Antibody Fv variants against a Xenorhabdus acyl carrier protein

A tyrosine on a short helix, flanked by loops rich in aspartate, was the most distinctive residue of the binding site on the target, an acyl carrier protein from Xenorhabdus. A series of antibody Fv variants was ranked against this site. All structures and changes in binding were computed, and none was measured in the laboratory.

Target sequence: MLKEPNSVKEIIVKEVRFIFNQSNIKDDYNNIYIDESSNLIDDLNFTSLMIARLIMELNERLKVEPFGNDYHFSDIKSVKDIINAYINTIEKNNL

Starting design: VH: QVQLVQSGAEVKKPGASVKVSCKASGYTFTDYLIHWVRQAPGQGLEWMGRIIVQWGNAKYAPRLQDRVTMTRDTSTSTVYMELSSLRSEDTAVYYCARGGSYGDGGLAYWGQGTTVTVSS VL: DVVMTQSPLSLPVTLGQPASISCKSSQSFNPYYGPYNLNWFQQRPGQSPRRLIYEVSKRASGVPDRFSGSGSGTDFTLKISRVEAEDVGVYYCMQAHSNYWTFGQGTRLEIK

Modelled complex:
């Protein structure tokens, strides 16, 4: 079931955190704040593989595929870019 | 014991750059973030940014991002903060501080501070 | 940017009396992105800052229990139940609940 935009934001931020933590088993890294303004590469050192994995997991959990249609993988910089792509695609599918 | 030892005081002219070092000891250097905070004379604390020591990724305060660069050298357990295009208002004490452990998300350990004076 | 506003900026206190410092955030913290990461620091004259409180209310190691923190939303408070001479200094709140950390402007605590 599709949920409110805040629930979608929470799902996306949690998945970003999960993938970040899988790559970093360091105590202080759990203290790094991750939100909409976080830059995946510059702030969190995401590789192209980590970004691809993130999108695959989000497609499965949110049941939409924004990237490859209306949105381009190469345009992803921040967590907000991802949130916007999923929220906008979910809203279009509710038509 | 955790220790952060900073480089000595600097006197600079406007337009120059300064690079302050912060040598860490007493813990696994790459397990923690390092933050930089400055304090102008008689003023409050200003967060400048932080570096993820393992990879060298840094995040800077928006007001400073055009002029500040943070780097590290894992072979010497040292972080660096470089501030370019210095102005008189950059006169301050510059601190490095280590991030906390899991669930301890503050700045637990601080360096002794480095005085940078910018005067013509 | 999140602005942290402290009051009062100057706080003269009689020894043995309580003190209270307010810190207000321009934005509410969202608990879904992590715990409240609101911190308090003490800076004694001529020293580096010392952490007192993290996560709103948790005392840092070695901090006496006369220091306590509280608050939620946008309003946070540091309390000292009985001020001692060694408590003289400047107190700062800091938000670390965003990618850009910000300090309050500081509160100077003095013994009158």
């Amino acid at each position: 079931m599709l949920k409110e935009p805040n629930s979608v934001k929470e799902i996306i931020v949690k998945e970003v955190r999960f993938i970040f933590n899988q790559s970093n088993i360091k105590d202080d890294y759990n203290n790094i704040y991750i939100d909409e303004s976080s830059n995946l590469i510059d702030d969190l050192n995401f590789t192209s593989l980590m970004i691809a994995r993130l999108i695959m997991e989000l497609n499965e959990r949110l049941k939409v595929e924004p990237f490859g249609n209306d949105y381009h993988f190469s345009d992803i910089k921040s967590v907000k870019d991802i949130i916007n792509a999923y929220i906008n695609t979910i809203e279009k599918n509710n038509l | 014991q955790v220790q952060l030892v900073q480089s000595g005081a600097e006197v600079k002219k406007p337009g120059a750059s300064v690079k302050v070092s912060c040598k860490a000891s007493g813990y696994t250097f790459t397990d923690y973030l390092i933050h930089w905070v400055r304090q102008a004379p008689g003023q409050g604390l200003e967060w400048m940014g932080r570096i993820i020591v393992q990879w060298g990724n840094a995040k800077y305060a928006p007001r400073l991002q055009d002029r500040v660069t943070m780097t590290r050298d894992t072979s010497t357990s040292t972080v660096y903060m470089e501030l370019s295009s210095l102005r008189s208002e950059d006169t301050a004490v510059y601190y490095c501080a280590r991030g906390g452990s899991y669930g301890d998300g503050g700045l637990a350990y601080w360096g002794q501070g480095t005085t940078v004076t910018v005067s013509s | 940017d999140v602005v942290m506003t402290q009051s009062p900026l100057s706080l003269p206190v009689t020894l043995g009396q309580p003190a209270s410092i307010s810190c207000k955030s321009s934005q509410s913290f969202n608990p879904y992105y992590g715990p409240y990461n609101l911190n308090w620091f003490q800076q004694r004259p001529g020293q580096s800052p010392r952490r007192l409180i993290y996560e709103v209310s948790k005392r840092a190691s070695g901090v006496p229990d006369r220091f306590s923190g509280s608050g939620s939303g946008t309003d946070f408070t540091l309390k000292i139940s009985r001020v001692e001479a060694e408590d003289v200094g400047v107190y700062y709140c800091m938000q670390a609940h965003s990618n850009y950390w910000t300090f309050g402007q500081g509160t100077r605590l003095e013994i009158k």

Binder residues carry the prefix H: (heavy chain) or L: (light chain), and target residues carry none. Numbering is sequential along each chain and follows no antibody scheme.

In the starting model, H:Leu33, H:Ile52 and H:Trp55 gathered around that tyrosine, Tyr29. Salt bridges joined H:Asp31 to Lys26 and H:Lys59 to Asp43, while the light chain reached Glu10, Val13 and the loop bearing Tyr33. This design served as the initial running best.

Candidate 1 combined L:Tyr33→Phe and L:Asn99→Arg. The CDR-L1 tyrosine had rested against Val13 and Tyr33, and the CDR-L3 asparagine had hydrogen-bonded to Asp35 and Ser37. Set against the running best, the variant was a weaker predicted binder. It could not be placed reliably, and the loss of the hydroxyl could not be separated from the lengthening of a short polar side chain.

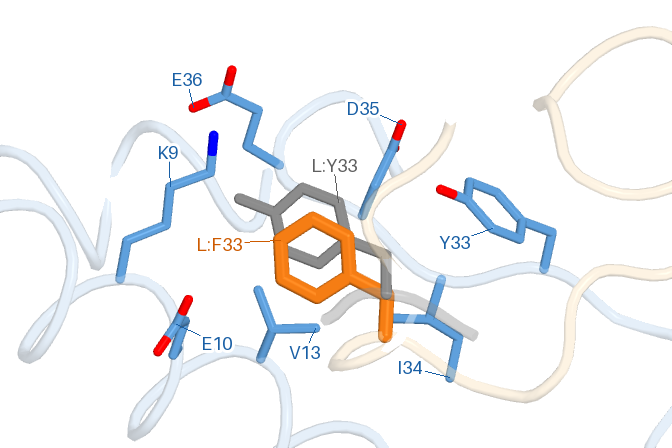
L:Tyr33→Phe near Lys9, Val13 and Tyr33, with the old side chain in gray, the new one in orange and target residues in blue. These views use one predicted model apiece and draw its polar contacts as dashes; only those that persist from model to model count as bonds in the text.

Candidate 2 carried H:Thr30→Lys in CDR-H1, where threonine had grazed Lys26 and Tyr29. It was predicted to perform worse than the running best. Its pose was uncertain, though a new positive charge near Lys26 may have been unfavorable.

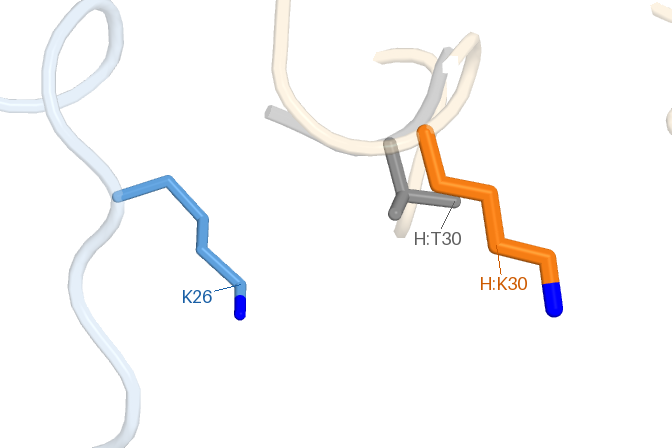
H:Thr30→Lys beside Lys26.

Candidate 3 paired H:Gly100→Ala with L:Asn99→Val. The CDR-H3 glycine had lightly contacted Asp28 and Asn31, and the asparagine had bonded to Asp35 and Ser37. In the model, the variant looked like a worse binder than the running best. No dependable structure emerged. Valine cannot form side-chain hydrogen bonds and alanine restricts the backbone more than glycine, so either edit could have contributed.

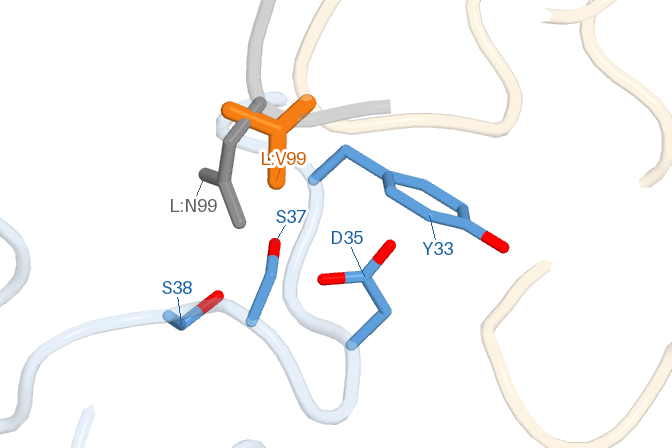
L:Asn99→Val near Tyr33, Asp35 and Ser37.

Candidate 4 introduced H:Asn57→Pro and L:Tyr32→Asp. The CDR-H2 asparagine had hydrogen-bonded to the Asp42 backbone, and the CDR-L1 tyrosine had leaned on Glu10. This binder was a weaker predicted hit than the running best. Its contacts were unresolved, but proline lacks a hydrogen-bond donor and aspartate might have been repelled by Glu10.

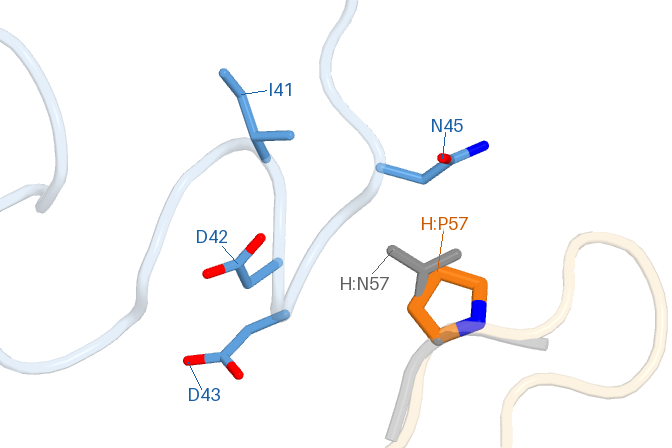
H:Asn57→Pro near Asp42, Asp43 and Asn45.

Candidate 5 combined H:Gly100→Thr and L:His97→Asn. The glycine had bordered Asp28 and Asn31, while the CDR-L3 histidine had lain against Tyr33 and made a backbone hydrogen bond to it. Compared with the running best, the variant was computed to bind more weakly. No trustworthy pose was obtained. Both replacements of H:Gly100 had come with a second edit, so the glycine's own importance remained unclear.

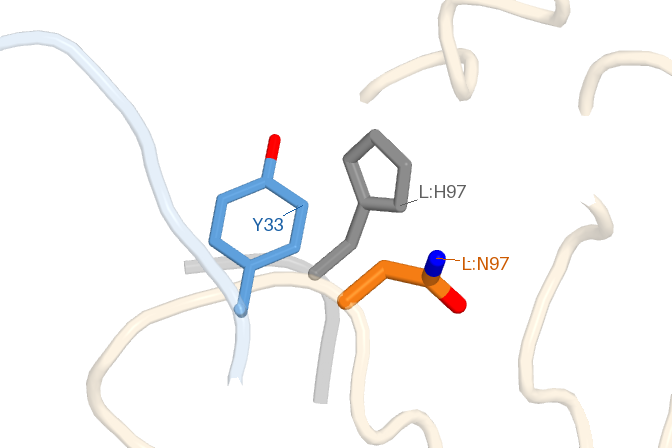
L:His97→Asn beside the target's Tyr33.

Candidate 6 carried H:Gln54→Asn in CDR-H2, where glutamine had brushed Lys26 and Tyr29. Against the target, it was predicted to perform better than the running best, and the edit was carried forward. Asparagine, the same amide on a shorter side chain, made the same marginal contacts, which left the gain unexplained.

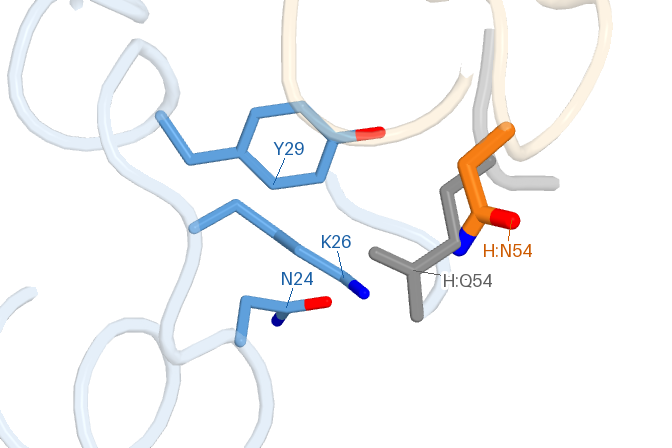
H:Gln54→Asn near Asn24, Lys26 and Tyr29.

Candidate 7 added H:Gly105→His at a CDR-H3 position in faint contact with Asn31. The modelled variant looked like a worse binder than the running best. Its placement was unreliable, but an imidazole ring may have crowded the loop or changed its shape.

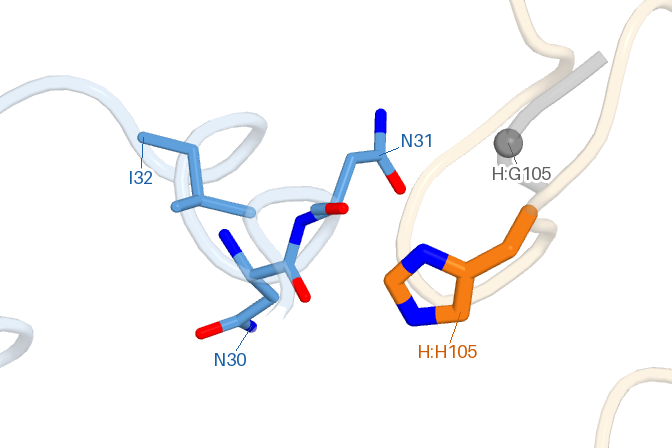
H:Gly105→His near Asn30, Asn31 and Ile32.

Candidate 8 introduced H:Gly103→Tyr in the same loop, where glycine had skimmed Asp27 and Asn31. The result was a far weaker predicted hit than the running best. No credible pose was available, although the loop may have needed glycine's small size or backbone freedom to approach the target.

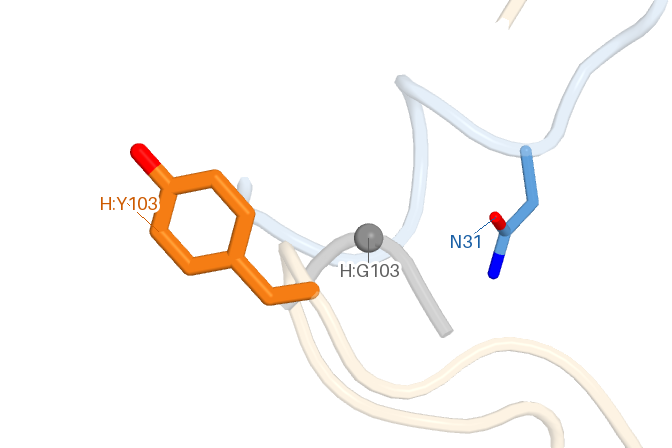
H:Gly103→Tyr beside Asn31.

Candidate 9 carried L:Tyr32→His, replacing a ring that now lay against Glu10 and Lys14 on a target helix. Set against the running best, it was a much weaker predicted binder. The new contacts could not be established. A smaller, more polar ring may have matched the hydrocarbon stems of those side chains poorly.

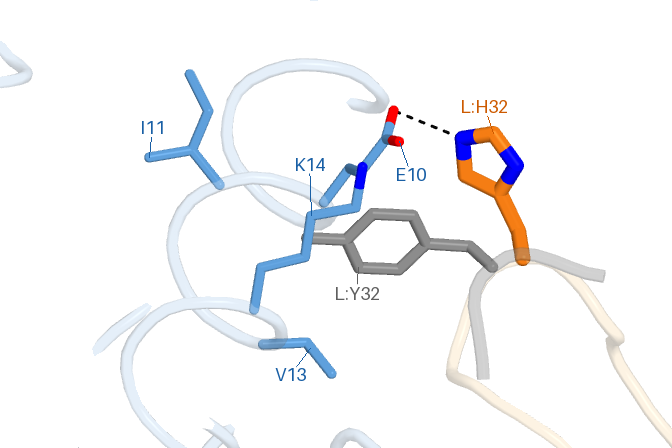
L:Tyr32→His near Glu10, Val13 and Lys14.

Candidate 10 altered the same contact with Glu10 and Lys14 through L:Tyr32→Arg. It was predicted to perform far worse than the running best, and its pose was again uncertain. Although arginine could in principle pair with Glu10, it would also bring positive charge near Lys14, on a patch that may have preferred nonpolar contact.

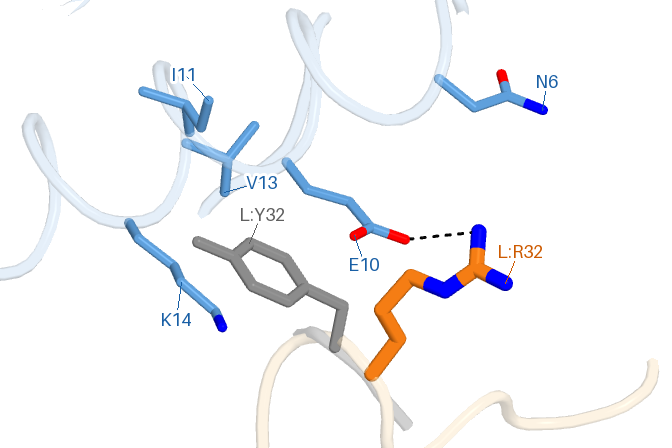
L:Tyr32→Arg near Asn6, Glu10, Val13 and Lys14.

Candidate 11 introduced L:Tyr33→Trp, where tyrosine had nestled among Val13, Tyr33 and Asp35. In the computation, it looked like a much worse binder than the running best. No reliable arrangement was found. The indole may have been too bulky, or a poor substitute for the phenolic hydroxyl.

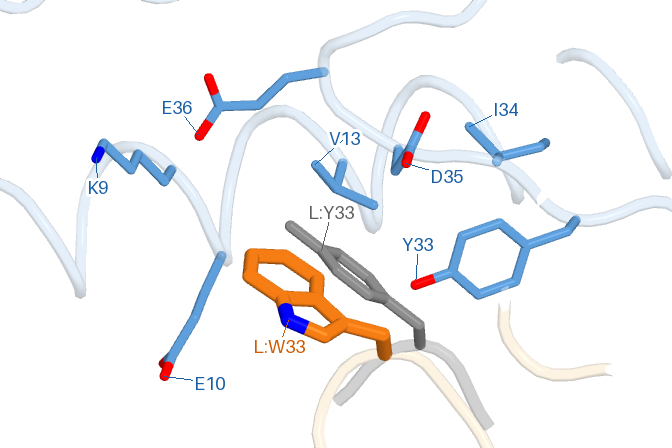
L:Tyr33→Trp near Lys9, Val13, Tyr33 and Asp35.

Candidate 12 carried L:Tyr32→Leu, again replacing the ring against Glu10 and Lys14. This binder was a stronger predicted hit than the running best and took its place. Leucine kept those contacts and added Val13, while L:Tyr33 gained contact with Ile34 and L:Pro35 with Asn31. Together with the histidine and arginine results, this suggested that the helix face favored a compact hydrophobic partner despite its charged residues.

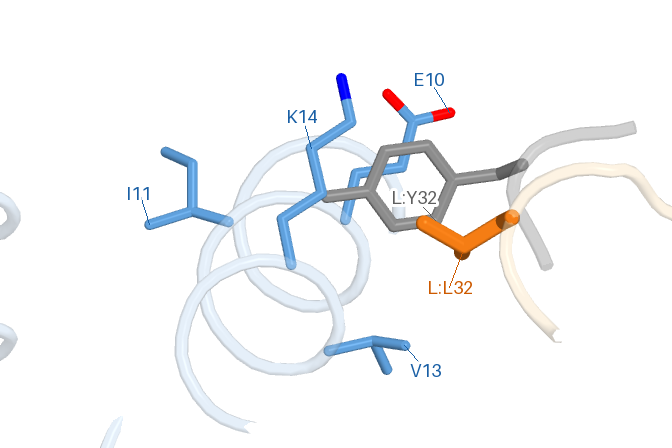
L:Tyr32→Leu near Glu10, Val13 and Lys14.

Candidate 13 introduced H:Leu33→Lys in CDR-H1. Leucine had sat against Asp28, Tyr29 and Ile32, with a backbone hydrogen bond to Asp28. Relative to the running best, the variant was predicted to be a far weaker binder. Lysine formed a salt bridge with Asp27, but the pose shifted. H:Asp31 lost its backbone bond with Asp28, and H:Tyr32 lost its interactions with Asp27 and Asp28. New contacts elsewhere with Ile25 and Tyr33 apparently did not compensate for placing a charge in the hydrophobic center of the interface.

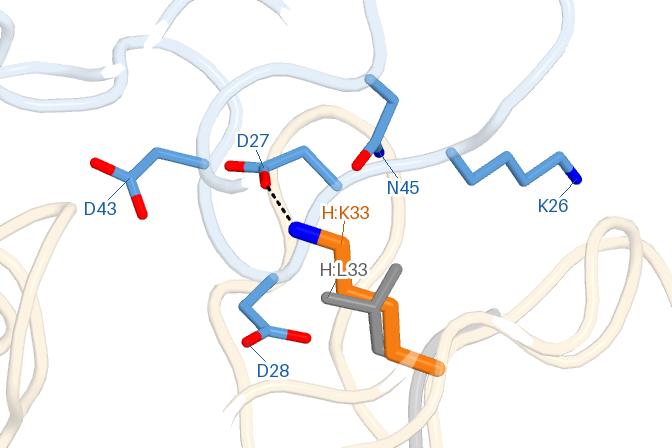
H:Leu33→Lys near Lys26, Asp27 and Asp28, with the old binder laid onto the new pose.

Candidate 14 paired H:Ile52→Met with L:His97→Val. The CDR-H2 isoleucine had pressed against Tyr29 and Ile32, whereas the histidine by now only grazed Tyr33. The variant was computed to perform far worse than the running best. Methionine kept the same partners, and valine made a backbone hydrogen bond to Tyr33. H:Val53 and H:Asn57 gained contacts, but H:Asp31 lost its packing against Lys26 and its backbone bond with Asp28, and H:Trp55 lost Leu44. These losses may have driven the decline, which could not be assigned to either edit alone.

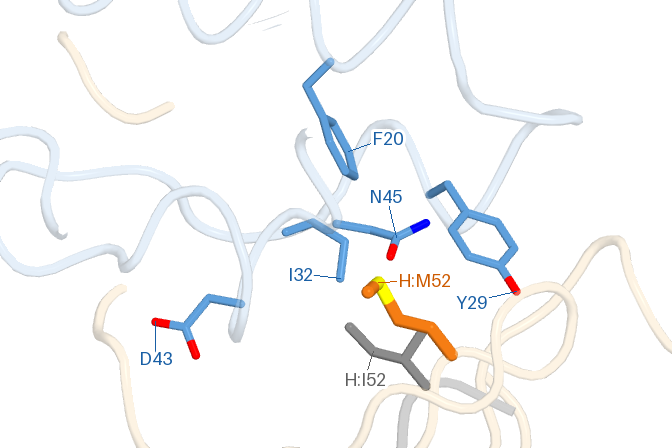
H:Ile52→Met near Phe20, Tyr29 and Ile32.

Candidate 15 carried L:Tyr33→His. In the running best, this tyrosine hydrogen-bonded to Lys9, contacted Val13, Tyr33, Ile34 and Asp35, and shared a backbone hydrogen bond with Ile34. As modelled, the variant looked like a far worse binder. Histidine retained Tyr33 and Asp35 and bonded to the Ile34 backbone, but no longer engaged Lys9 or Val13. The backbone bond between H:Asp31 and Asp28 was also lost. Tyrosine's length and hydroxyl probably let it bridge the target's loop and helix.

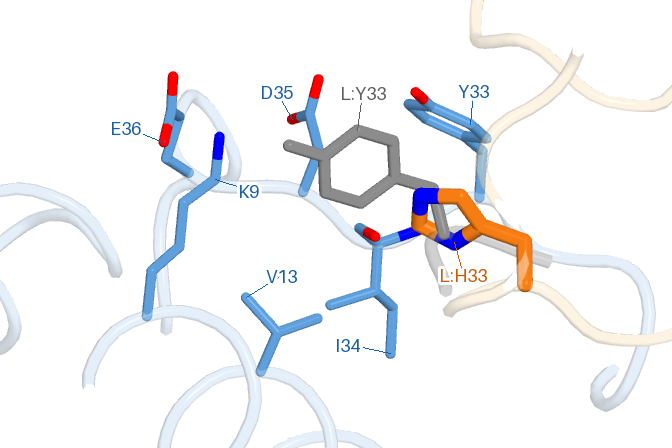
L:Tyr33→His near Lys9, Val13, Tyr33, Ile34 and Asp35.

Candidate 16 combined H:Val53→Thr in CDR-H2 and H:Asp104→His in CDR-H3, where the old residues had only brushed Tyr29 and Asn31, respectively. It was a stronger predicted hit than the running best, and both edits were kept. The new residues remained peripheral, but H:Trp55 gained a hydrogen bond to the Asp43 backbone, H:Asn57 settled against Asp43, and H:Tyr102 made a backbone hydrogen bond to Asp27. Subtle loop adjustments or the removal of a negative charge near an acidic surface may have helped, though neither edit was tested alone.

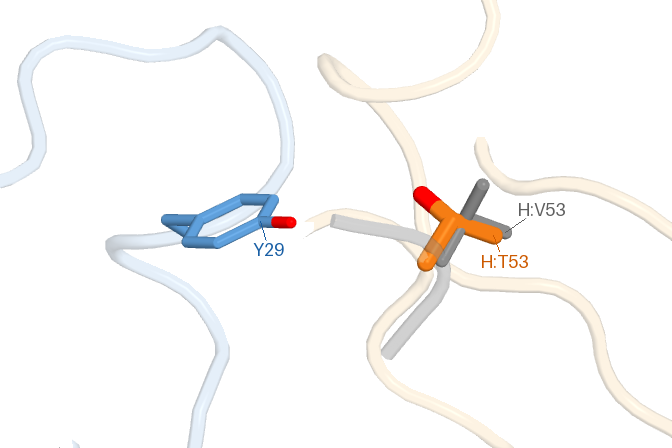
H:Val53→Thr beside Tyr29.

Candidate 16 was the best design overall, carrying H:Val53→Thr, H:Gln54→Asn, H:Asp104→His and L:Tyr32→Leu. Its predicted binding was far better than that of the start, and its interface was modelled with confidence.

Final design: VH: QVQLVQSGAEVKKPGASVKVSCKASGYTFTDYLIHWVRQAPGQGLEWMGRIITNWGNAKYAPRLQDRVTMTRDTSTSTVYMELSSLRSEDTAVYYCARGGSYGHGGLAYWGQGTTVTVSS VL: DVVMTQSPLSLPVTLGQPASISCKSSQSFNPLYGPYNLNWFQQRPGQSPRRLIYEVSKRASGVPDRFSGSGSGTDFTLKISRVEAEDVGVYYCMQAHSNYWTFGQGTRLEIK

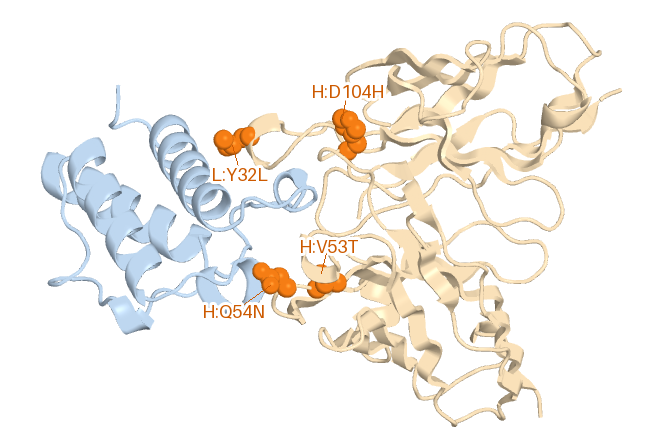
The whole final complex, with the target in pale blue, the binder in pale orange and side chains that differ from the start as orange spheres.

Overall, the predictions favored a hydrophobic center of H:Leu33, H:Ile52 and H:Trp55 around Tyr29, extending to Ile32, Phe20 and Leu44. Complementary charges lay at its rim, with H:Asp31 facing Lys26 and H:Lys59 facing Asp43, supported by hydrogen bonds from H:Tyr32 and H:Asn57. A short amide suited H:54, and threonine at H:53 and histidine at H:104 were favored as a pair. In the light chain, the preferred residues were a compact aliphatic one at L:32, against Glu10, Val13 and Lys14, and tyrosine at L:33, reaching from Ile34 to Lys9.

The predictions disfavored lysine at H:30 or H:33, histidine or arginine at L:32, tryptophan or histidine at L:33, and bulky rings in place of H:Gly103 or H:Gly105. Although the site was rich in acidic residues, they favored preserving close nonpolar contact and these CDR-H3 glycines over adding lysine or arginine.